# Reading a nanobody interface on a staphylococcal lipoprotein, edit by edit

The target is the NDxxF motif lipoprotein from *Staphylococcus auricularis*; the sequence used may be one domain of it. The binder is a nanobody, a single antibody domain that usually grips through three loops, CDR1 to CDR3. Every structure and every outcome below was computed, not measured in a laboratory.

Target sequence: MKFRMIAVPVLALGVLAAGCNDNEEVEGDEDTQAEQSQQSASSQTAKLPNKVFHSDKENQNLTESDMKKSIKTYLDTDEKINRVINPYLDKLDEEEDHDKKEEKAFKKAEDLLDENDENFENYIENNQVPEGYQKYSNKISEYISSAHEYEEDVLDMYEKYSDGETPSKADLDKLHEKDDIVNGREQEKIEKFLDEKGIETINFQK

Starting nanobody: EVQLVESGGGLVQAGGSLRLSCVASGITFKGRIAAWYRQPPGNERDWVATIFGSGTNYADSVKGRFTVSRDNAKNTLYLQMNSLEPEDTATYYCWDLFYNIWGQGTLVTVSS

Computed backbone of the complex, before any changes:
Amino acid sequence: MKFRMIAVPVLALGVLAAGCNDNEEVEGDEDTQAEQSQQSASSQTAKLPNKVFHSDKENQNLTESDMKKSIKTYLDTDEKINRVINPYLDKLDEEEDHDKKEEKAFKKAEDLLDENDENFENYIENNQVPEGYQKYSNKISEYISSAHEYEEDVLDMYEKYSDGETPSKADLDKLHEKDDIVNGREQEKIEKFLDEKGIETINFQK
Amino acid sequence: EVQLVESGGGLVQAGGSLRLSCVASGITFKGRIAAWYRQPPGNERDWVATIFGSGTNYADSVKGRFTVSRDNAKNTLYLQMNSLEPEDTATYYCWDLFYNIWGQGTLVTVSS
């Protein structure tokens, strides 16, 4: 559960922070393969889902039951895909090389993330969302898609700049465009909505 | 969890110097893109300096007075601030690009 962004600065000074703890990578393999790190041993090879969120419904009045199920499926699918992506990102963070199998899985995972995001956005855009769901269905879609866009921009930054070069102010400003959308306060609002509607998800786990 | 903790702020007279520190946990600063920002009272956050590997870059307003560096053994990013001016008064933040994480900030007040 490495990828958690929590940005709740008391400062309210426009600081948008996301907290994510990177645990001991090298020694973690040693102790993580011990008895108390069973999840790292048994779950090191996360599997991509066979399919992403999908619905054939168009121009329909969605029920509350439809929306709860659709939101859950979207969020759970997003989390399952990120469980494949996160180890790849960890190696980039540690400046380790990826083999061809890892790169292929990563590229497939990114494609599935894009498809999942697009399918859910189209679903809520092309149907009548039930009362009490429109605002947070839109917010969930925007939050998740923007987090993925930030990830892509980070990867582009590391590809664009070599050691001894630094990103321009303009490049950095672009990275901050999503800070008002993806942050700990907005995540807490989404979690509160999910809790109020009784929607359980493996996403947003602390 | 990835955390950044700034320290070293305080009250200093114009012309003085301070060194800010940003200690990282859960990540390693070596080879990463990291930056210092500052937020003057009542104003938006401004970029101050960026470090990536051996490369550094500075906002025009601080160039020649501020130096960003890192100590890999201590996993710490530094901002050396010399020839401080009243307009340098701000809360200074350390930022990690990869995780988009900020520290809590450290206040620097430069008096006339």

Residues are numbered sequentially along each chain. In the starting model, the nanobody sat across several target helices and a nearby loop. Its CDR1 residue Arg32 paired with the target's acidic Asp93, while Ile33 lay against Tyr158 and Pro167. In CDR2, Phe52 covered Tyr158, Tyr161 and Thr166. In CDR3, Trp95 rested on Leu172 and His176, Phe98 on a mostly greasy patch around Leu89 and Val154, and Tyr99 reached Asp93. Each round edits the current lead, the best design so far.

## 1. Thr28, Phe29 and Ile33 in CDR1

The edits were isoleucine in place of Thr28, serine in place of Phe29 and alanine in place of Ile33. The first two had no steady target contact; Ile33 packed against the target's Tyr158 and Pro167, and its backbone hydrogen-bonded to Tyr158.

When introduced into this binder together, the three edits were predicted to improve binding to the target, and they became the current lead. Ala33 kept only a light touch on Tyr158, but CDR2 gained: Phe52 reached Met157, Asn57 met Thr166, and Ser54 bonded to Gly164's backbone. Perhaps the smaller alanine let the binder settle differently, though the edits cannot be separated.

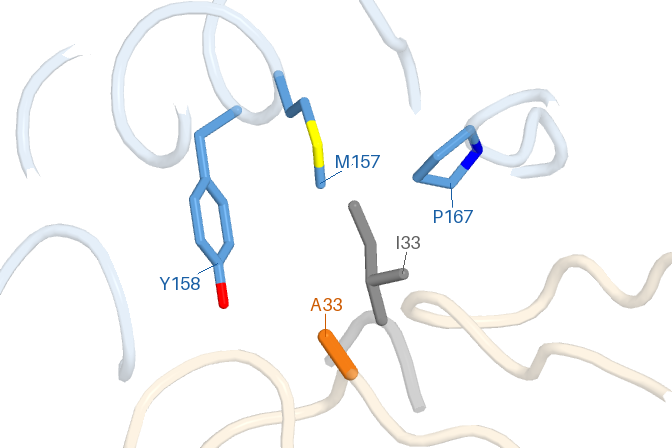
Alanine in place of the binder's Ile33, near target residues Met157, Tyr158 and Pro167, with the old side chain gray, the new one orange and the target's residues blue. Each close-up shows one of several predicted models, with close polar atoms joined by dashes; the description keeps to bonds found in a majority of the models.

## 2. Gly31 in CDR1 and Phe98 in CDR3

Here asparagine replaced Gly31 and leucine replaced Phe98. Gly31 only grazed the target's Asp93, whereas Phe98 packed on Leu89, Asp93, Val154 and Tyr158.

Binding after the paired edits was predicted to be stronger, and both were carried forward. Asn31 still only grazed Asp93. Leu98 held on to Leu89 and Asp93 in the shifted pose, while Tyr99 lost contact with Arg4. A slimmer, still greasy side chain may suit this patch, but the gain belongs to the pair.

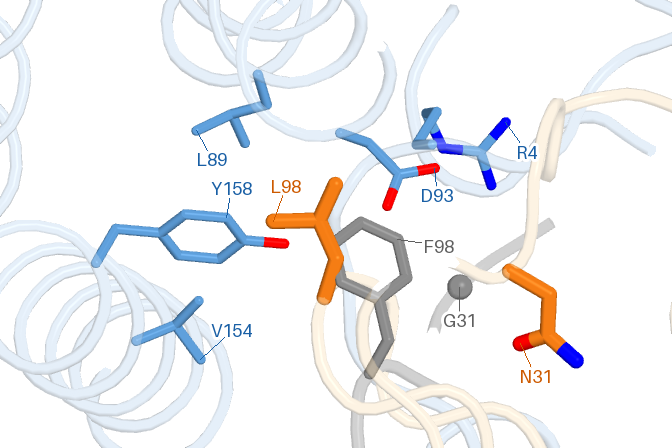
Leucine in place of Phe98 and asparagine in place of Gly31, near target residues Arg4, Leu89, Asp93, Val154 and Tyr158.

## 3. Arg32 and Ala33 in CDR1

This round put asparagine in place of Arg32 and isoleucine back in place of Ala33. In the current lead, Arg32 lightly touched the target's Asp93, and Ala33 touched Asp93 and Tyr158.

The pair was evaluated for its effect on binding to the target, and the predicted call was unfavorable; the lead stayed unchanged. Asn32 made a backbone hydrogen bond to Asp93 and Ile33 packed on Pro167, but Ser54 lost its bond to Gly164 and Tyr99 its bond to Asp90. Losing arginine's positive charge beside acidic residues may also have hurt.

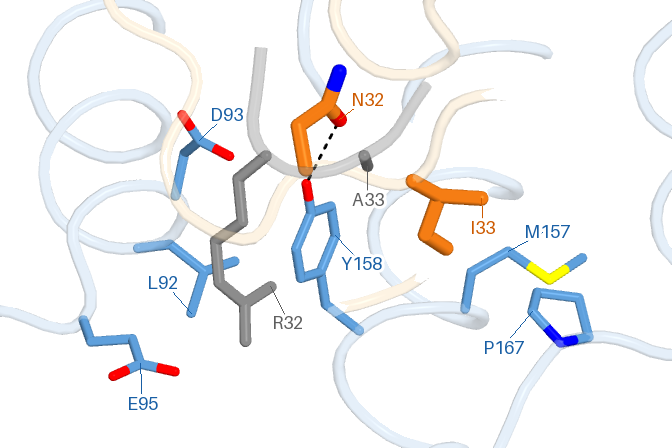
Isoleucine in place of Ala33 and asparagine in place of Arg32, near target residues Leu92, Asp93, Glu95, Met157, Tyr158 and Pro167.

## 4. Ser29 in CDR1, Phe52 and Gly53 in CDR2

The edits were threonine in place of Ser29, arginine in place of Phe52 and leucine in place of Gly53. Ser29 packed on the target's Glu94, Phe52 covered Tyr158, Tyr161, Thr166 and Pro167, and Gly53 brushed Glu95 and Asp163.

Together, these mutations were predicted to compromise affinity for the target severely, so none was kept. The model could not place this variant reliably, leaving no trustworthy new contacts to explain the drop or divide the blame.

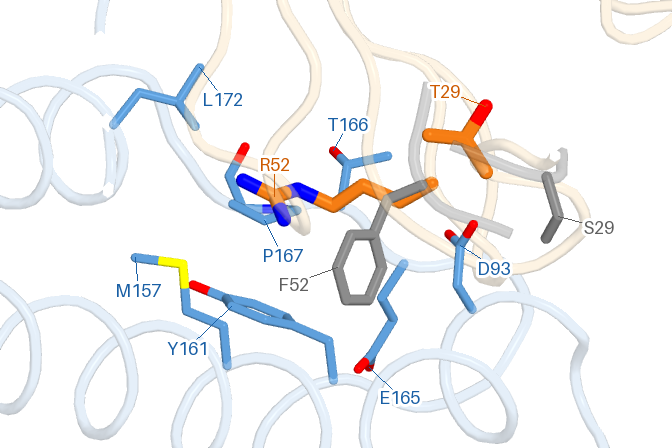
Arginine in place of Phe52 and threonine in place of Ser29, laid onto the earlier design's pose near target residues Asp93, Met157, Tyr161, Glu165, Thr166, Pro167 and Leu172.

## 5. Gly53 and Thr56 in CDR2

Tyrosine went in place of Gly53 and methionine in place of Thr56. Gly53 lightly touched the target's Glu95 and Asp163; Thr56 did the same to Thr166.

If both edits were made, binding of this binder to the target would probably be compromised, according to the prediction. The lead was retained. Tyr53 packed on Asp93, Glu95 and Tyr158 and bonded to Leu92's backbone, while Met56 made a backbone bond to Thr166. Yet Ser54 lost its hydrogen bonds to Asp163 and Gly164, a plausible cost that the added contacts did not cover.

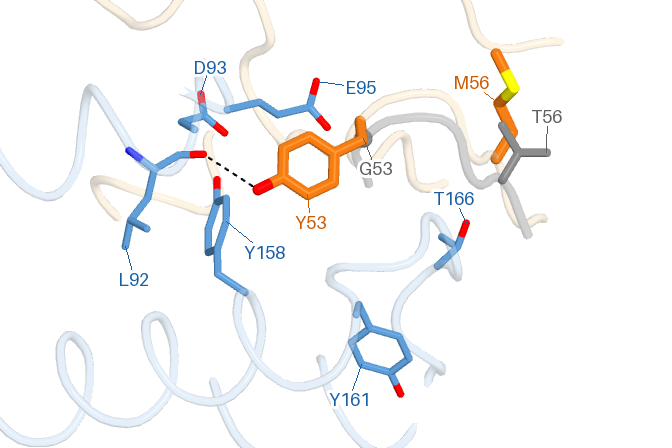
Tyrosine in place of Gly53 and methionine in place of Thr56, near target residues Leu92, Asp93, Glu95, Tyr158, Tyr161 and Thr166.

## 6. Trp95 in CDR3

A single edit placed asparagine in place of Trp95, whose broad ring packed on the target's Leu172, Leu175 and His176.

Taken alone, the Asn95 variant may well bind the target more tightly than the current lead, by this prediction, and it became the new lead. Asn95 hydrogen-bonded to His176. Around it, Arg45 formed a salt bridge with Asp179, Ala33 packed on Tyr158, and Leu97 moved onto Leu172. A small polar residue may suit His176 while allowing these neighbors to engage.

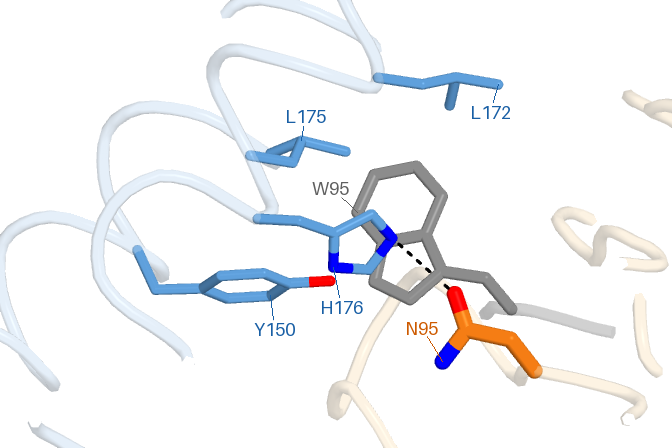
Asparagine in place of Trp95, near target residues Tyr150, Leu172, Leu175 and His176.

## 7. Ile27 in CDR1, Leu98 and Tyr99 in CDR3

The edits were asparagine in place of Ile27, glutamate in place of Leu98 and arginine in place of Tyr99. Ile27 packed on the target's Lys2; Leu98 on Leu89, Asp93, Val154 and Tyr158; Tyr99 on Lys2 and Leu89, with a hydrogen bond to Asp90.

When introduced into this binder, the trio was predicted to impair binding to the target badly, and it was dropped. Arg99 formed salt bridges with Asp90 and Asp93, and Glu98 bonded to Tyr158. But Glu98 also sat near Asp93, where two negative charges would be expected to repel, and Arg32 lost its grip on Asp93.

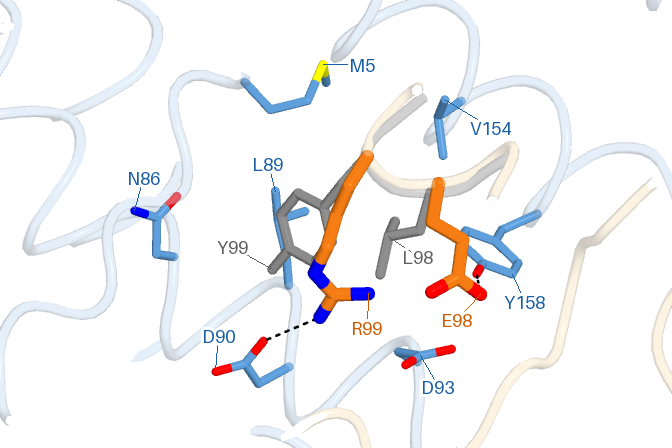
Arginine in place of Tyr99 and glutamate in place of Leu98, near target residues Met5, Asn86, Leu89, Asp90, Asp93, Val154 and Tyr158.

## 8. Tyr99 in CDR3

Threonine in place of Tyr99 was tried by itself. Tyr99 packed on the target's Lys2 and Leu89 and hydrogen-bonded to Asp90.

Binding after this edit was predicted to be much weaker, and Tyr99 remained in the lead. Thr99 only skimmed Lys2 and Met5, and Arg32 lost its contacts with Asp93 and its packing on Glu95. Threonine is smaller and lacks an aromatic ring, which likely explains the lost packing.

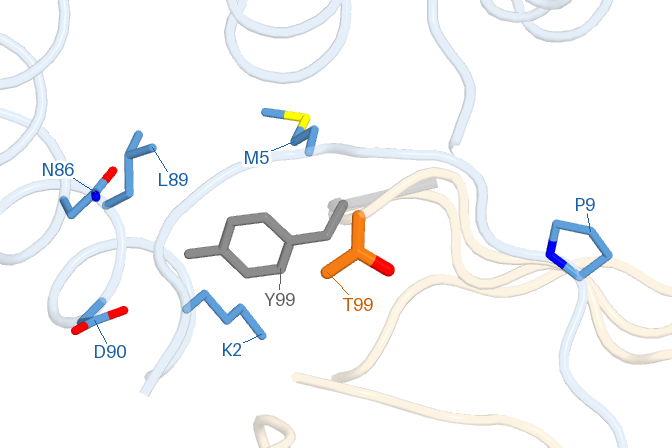
Threonine in place of Tyr99, near target residues Lys2, Met5, Pro9, Asn86, Leu89 and Asp90.

## 9. Gly55 in CDR2 and Leu98 in CDR3

Asparagine replaced Gly55 and tyrosine replaced Leu98. Gly55 grazed the target's Gly164, Glu165 and Thr166; Leu98 packed on Leu89, Asp93, Val154 and Tyr158.

The two edits were evaluated for their effect on binding to the target, and the predicted call was strongly unfavorable. Neither was kept. Tyr98 gained hydrogen bonds to Asp90 but lost Val154, while Asn55 still made only light contacts. Arg32 also lost its salt bridge with Glu95, a loss of charge pairing that may have outweighed the new bonds.

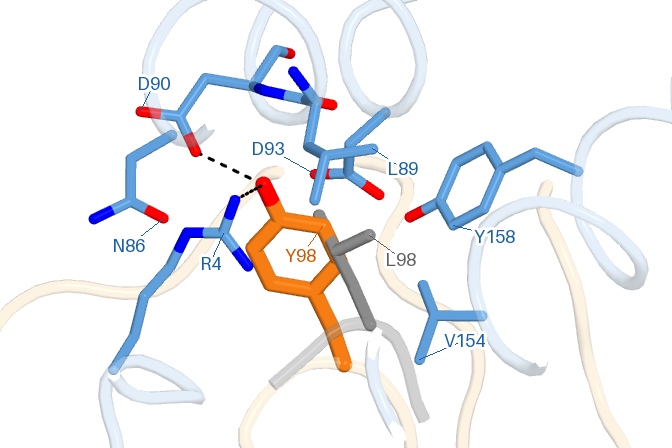
Tyrosine in place of Leu98, near target residues Arg4, Asn86, Leu89, Asp90, Asp93, Val154 and Tyr158.

## 10. Asn57 in CDR2, Tyr99 and Ile101 in CDR3

This round combined threonine in place of Asn57, arginine in place of Tyr99 and tyrosine in place of Ile101. Asn57 packed on the target's Thr166, Tyr99 packed on Lys2 and Leu89 and bonded to Asp90, and Ile101 brushed Pro9.

The combined mutations were predicted to compromise affinity for the target by a large margin; the lead stood. Arg99 made a salt bridge with Asp90, and Arg32 gained one with Asp93. However, Thr57 lost its target contact, Tyr101 added little, and Ser54 lost Asp163. The new charge pairs apparently did not make up for the lost packing and hydrogen bonding.

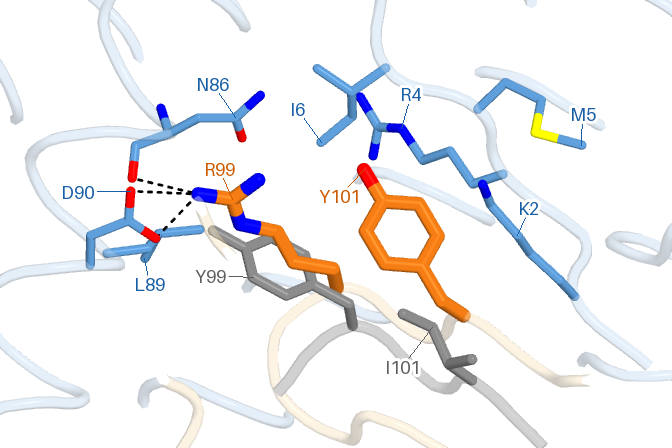
Arginine in place of Tyr99 and tyrosine in place of Ile101, near target residues Lys2, Arg4, Met5, Ile6, Asn86, Leu89 and Asp90.

## 11. Ile27 in CDR1, Leu98 and Asn100 in CDR3

Methionine went in place of Ile27, tryptophan in place of Leu98 and tyrosine in place of Asn100. Ile27 packed on the target's Lys2, and Leu98 on Leu89, Asp93, Val154 and Tyr158. Asn100 packed on Tyr150 and bonded to His176 and Asp179.

If these edits were made, binding of this binder to the target would probably be badly compromised, the prediction indicated. They were set aside. Tyr100 spread over Ile6, Tyr150, Lys178, Asp179 and Val182, but Trp98 lost Leu89 and Val154, Met27 lost Lys2, and Arg32 lost Glu95. The bulkier side chains may have disturbed the fit.

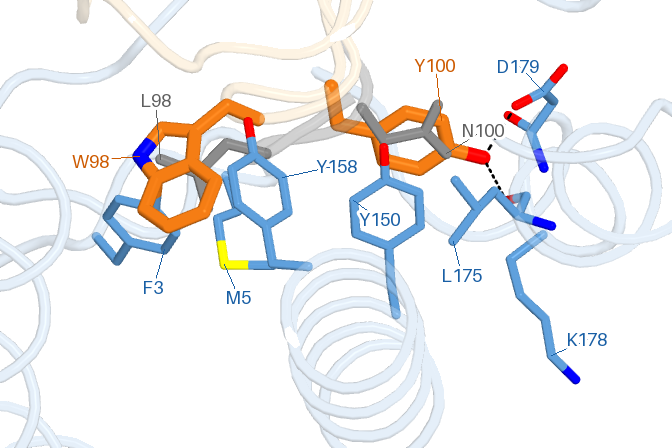
Tyrosine in place of Asn100 and tryptophan in place of Leu98, near target residues Phe3, Met5, Tyr150, Tyr158, Leu175, Lys178 and Asp179.

## 12. Phe52 in CDR2

Glutamine in place of Phe52 was the only edit. Phe52 packed on the target's Met157, Tyr158, Tyr161, Thr166 and Pro167.

Taken alone, the Gln52 variant may well bind the target as tightly as the current lead, by prediction. With no clear gain, Phe52 stayed. Gln52 kept Tyr161 and Pro167. Arg32 lost its pairing with Glu95, but Lys30 took up a salt bridge there, a like-for-like charge exchange that may have helped offset the lost packing.

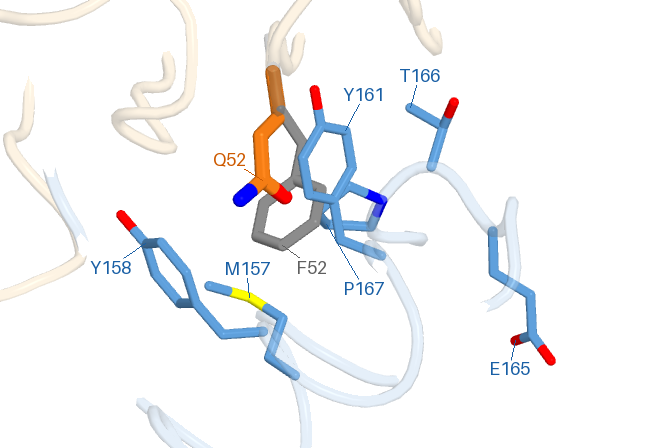
Glutamine in place of Phe52, near target residues Met157, Tyr158, Tyr161, Glu165, Thr166 and Pro167.

## 13. Phe52 and Gly55 in CDR2

Tyrosine replaced Phe52 and aspartate replaced Gly55. Phe52 had the broad contacts just described; Gly55 lightly touched the target's Gly164, Glu165 and Thr166.

When introduced into this binder, the pair was predicted to impair binding to the target, and the lead was left as it was. Tyr52 kept Tyr158 and Tyr161 but lost its other packing. Asp55 packed on Gly164, while Ser54 lost its bonds to Asp163 and Gly164. Another negative charge near Asp163 and Glu165 may be unwelcome.

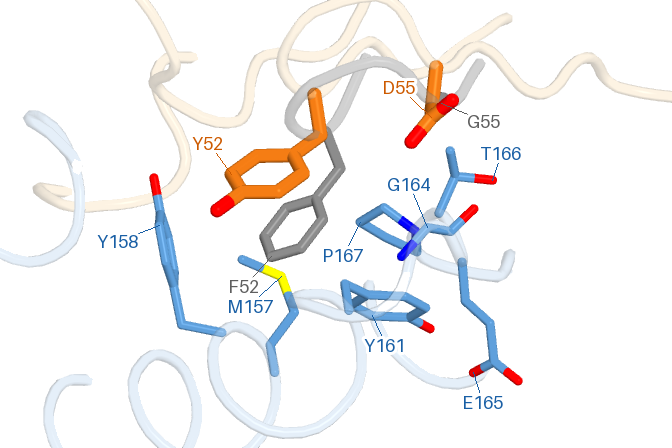
Tyrosine in place of Phe52 and aspartate in place of Gly55, near target residues Met157, Tyr158, Tyr161, Gly164, Glu165, Thr166 and Pro167.

## 14. Asn31 in CDR1, Thr50 in CDR2 and Leu97 in CDR3

The edits were tyrosine in place of both Asn31 and Thr50, and isoleucine in place of Leu97. Asn31 grazed the target's Asp93, and Thr50 grazed Pro167 and Leu172. Leu97 packed on Met157 and Leu172, with a backbone hydrogen bond to Tyr150.

Binding after these three edits was predicted to be much weaker, so the lead was kept. Tyr50 gained packing on Thr166, Pro167 and Leu172, and Ile97 kept its backbone bond but lost its packing. Arg45 also lost its salt bridge with Asp179, which may have contributed through lost charge pairing.

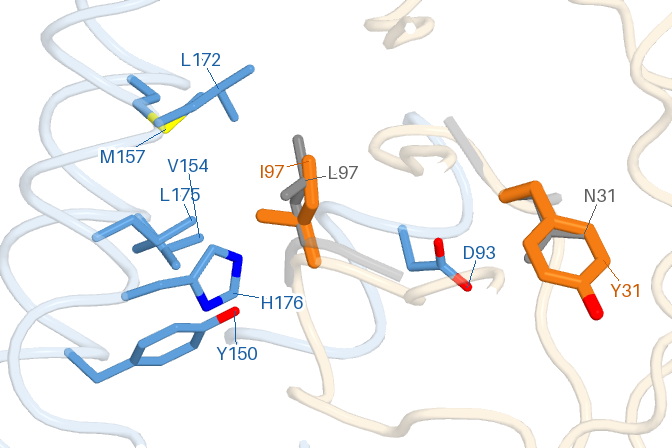
Isoleucine in place of Leu97 and tyrosine in place of Asn31, near target residues Asp93, Tyr150, Val154, Met157, Leu172, Leu175 and His176.

## 15. Ser54 in CDR2 and Asn100 in CDR3

Arginine replaced Ser54 and leucine replaced Asn100. Ser54 hydrogen-bonded to the target's Asp163 and Gly164; Asn100 packed on Tyr150 and bonded to His176 and Asp179.

The pair was evaluated for its effect on binding to the target, and the predicted call was heavily unfavorable. The lead did not change. The modelled placement was too uncertain to read new contacts. Still, leucine's side chain cannot hydrogen-bond as asparagine's does, a plausible part of the loss.

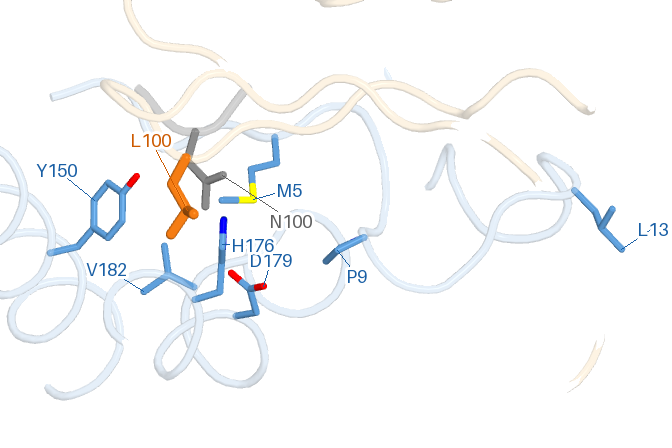
Leucine in place of Asn100, near target residues Met5, Pro9, Leu13, Tyr150, His176, Asp179 and Val182.

## 16. Ile27 in CDR1, Gly55 in CDR2 and Tyr99 in CDR3

Tyrosine went in place of both Ile27 and Gly55, and tryptophan in place of Tyr99. Ile27 packed on the target's Lys2, Gly55 brushed Gly164, Glu165 and Thr166, and Tyr99 packed on Lys2 and Leu89 while bonding to Asp90.

Together, the mutations were predicted to compromise affinity for the target severely, and they were not carried forward. No dependable placement emerged, so the contacts cannot say which edit mattered most.

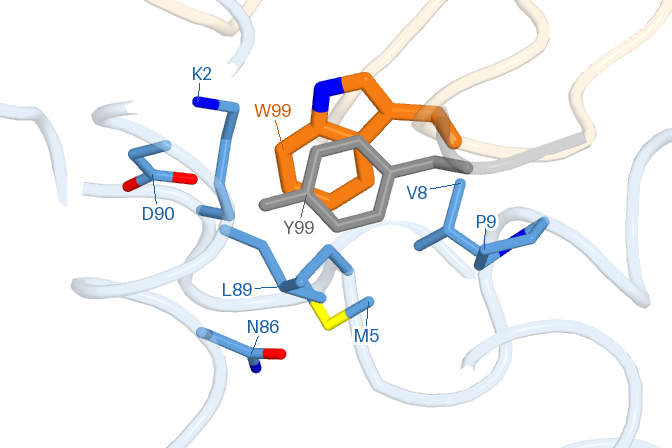
Tryptophan in place of Tyr99, laid onto the earlier design's pose near target residues Lys2, Met5, Val8, Pro9, Asn86, Leu89 and Asp90.

## The best design

The lead from round 6 finished as the overall best, predicted to bind far better than the starting nanobody. It carries Ile28, Ser29, Asn31, Ala33, Asn95 and Leu98, and its modelled interface is confident.

Final nanobody: EVQLVESGGGLVQAGGSLRLSCVASGIISKNRAAAWYRQPPGNERDWVATIFGSGTNYADSVKGRFTVSRDNAKNTLYLQMNSLEPEDTATYYCNDLLYNIWGQGTLVTVSS

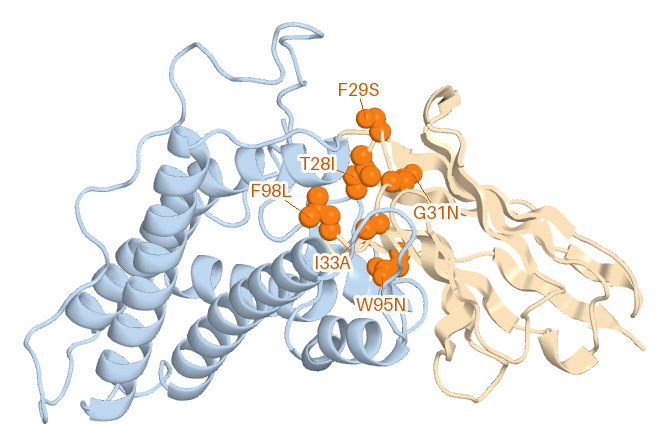
The whole final complex, with the target pale blue, the binder pale orange, and the side chains that differ from the start shown as orange spheres.

## What this target wants from a binder

The predictions favor a binder that combines greasy packing with well-placed polar contacts. The clearest lessons come from single edits. At position 95, asparagine was favored over tryptophan, beside the target's His176. At 99, tyrosine was strongly favored over threonine: it packs on Lys2 and Leu89 and bonds to Asp90. Arginine and tryptophan there also appeared only in losing combinations. At 52, phenylalanine and glutamine came out level, so an aromatic ring is not clearly required.

Other lessons are less certain because edits were mixed. Leucine looks suitable at 98, against Leu89, Val154 and Tyr158; glutamate, tyrosine and tryptophan all appeared in much weaker variants. Alanine at 33 and arginine at 32 are reasonable to keep, the latter facing Asp93 and Glu95. So are Ser54, which bonds to Asp163 and Gly164, Leu97, which packs on Met157 and Leu172, and Asn100, which bonds to His176 and Asp179.

The predictions advise caution with added negative charge near the target's acidic residues, and with bulk at Gly53 or Gly55. They also warn against judging an edit by its new contacts alone: several variants gained hydrogen bonds or salt bridges and were still predicted to bind less well.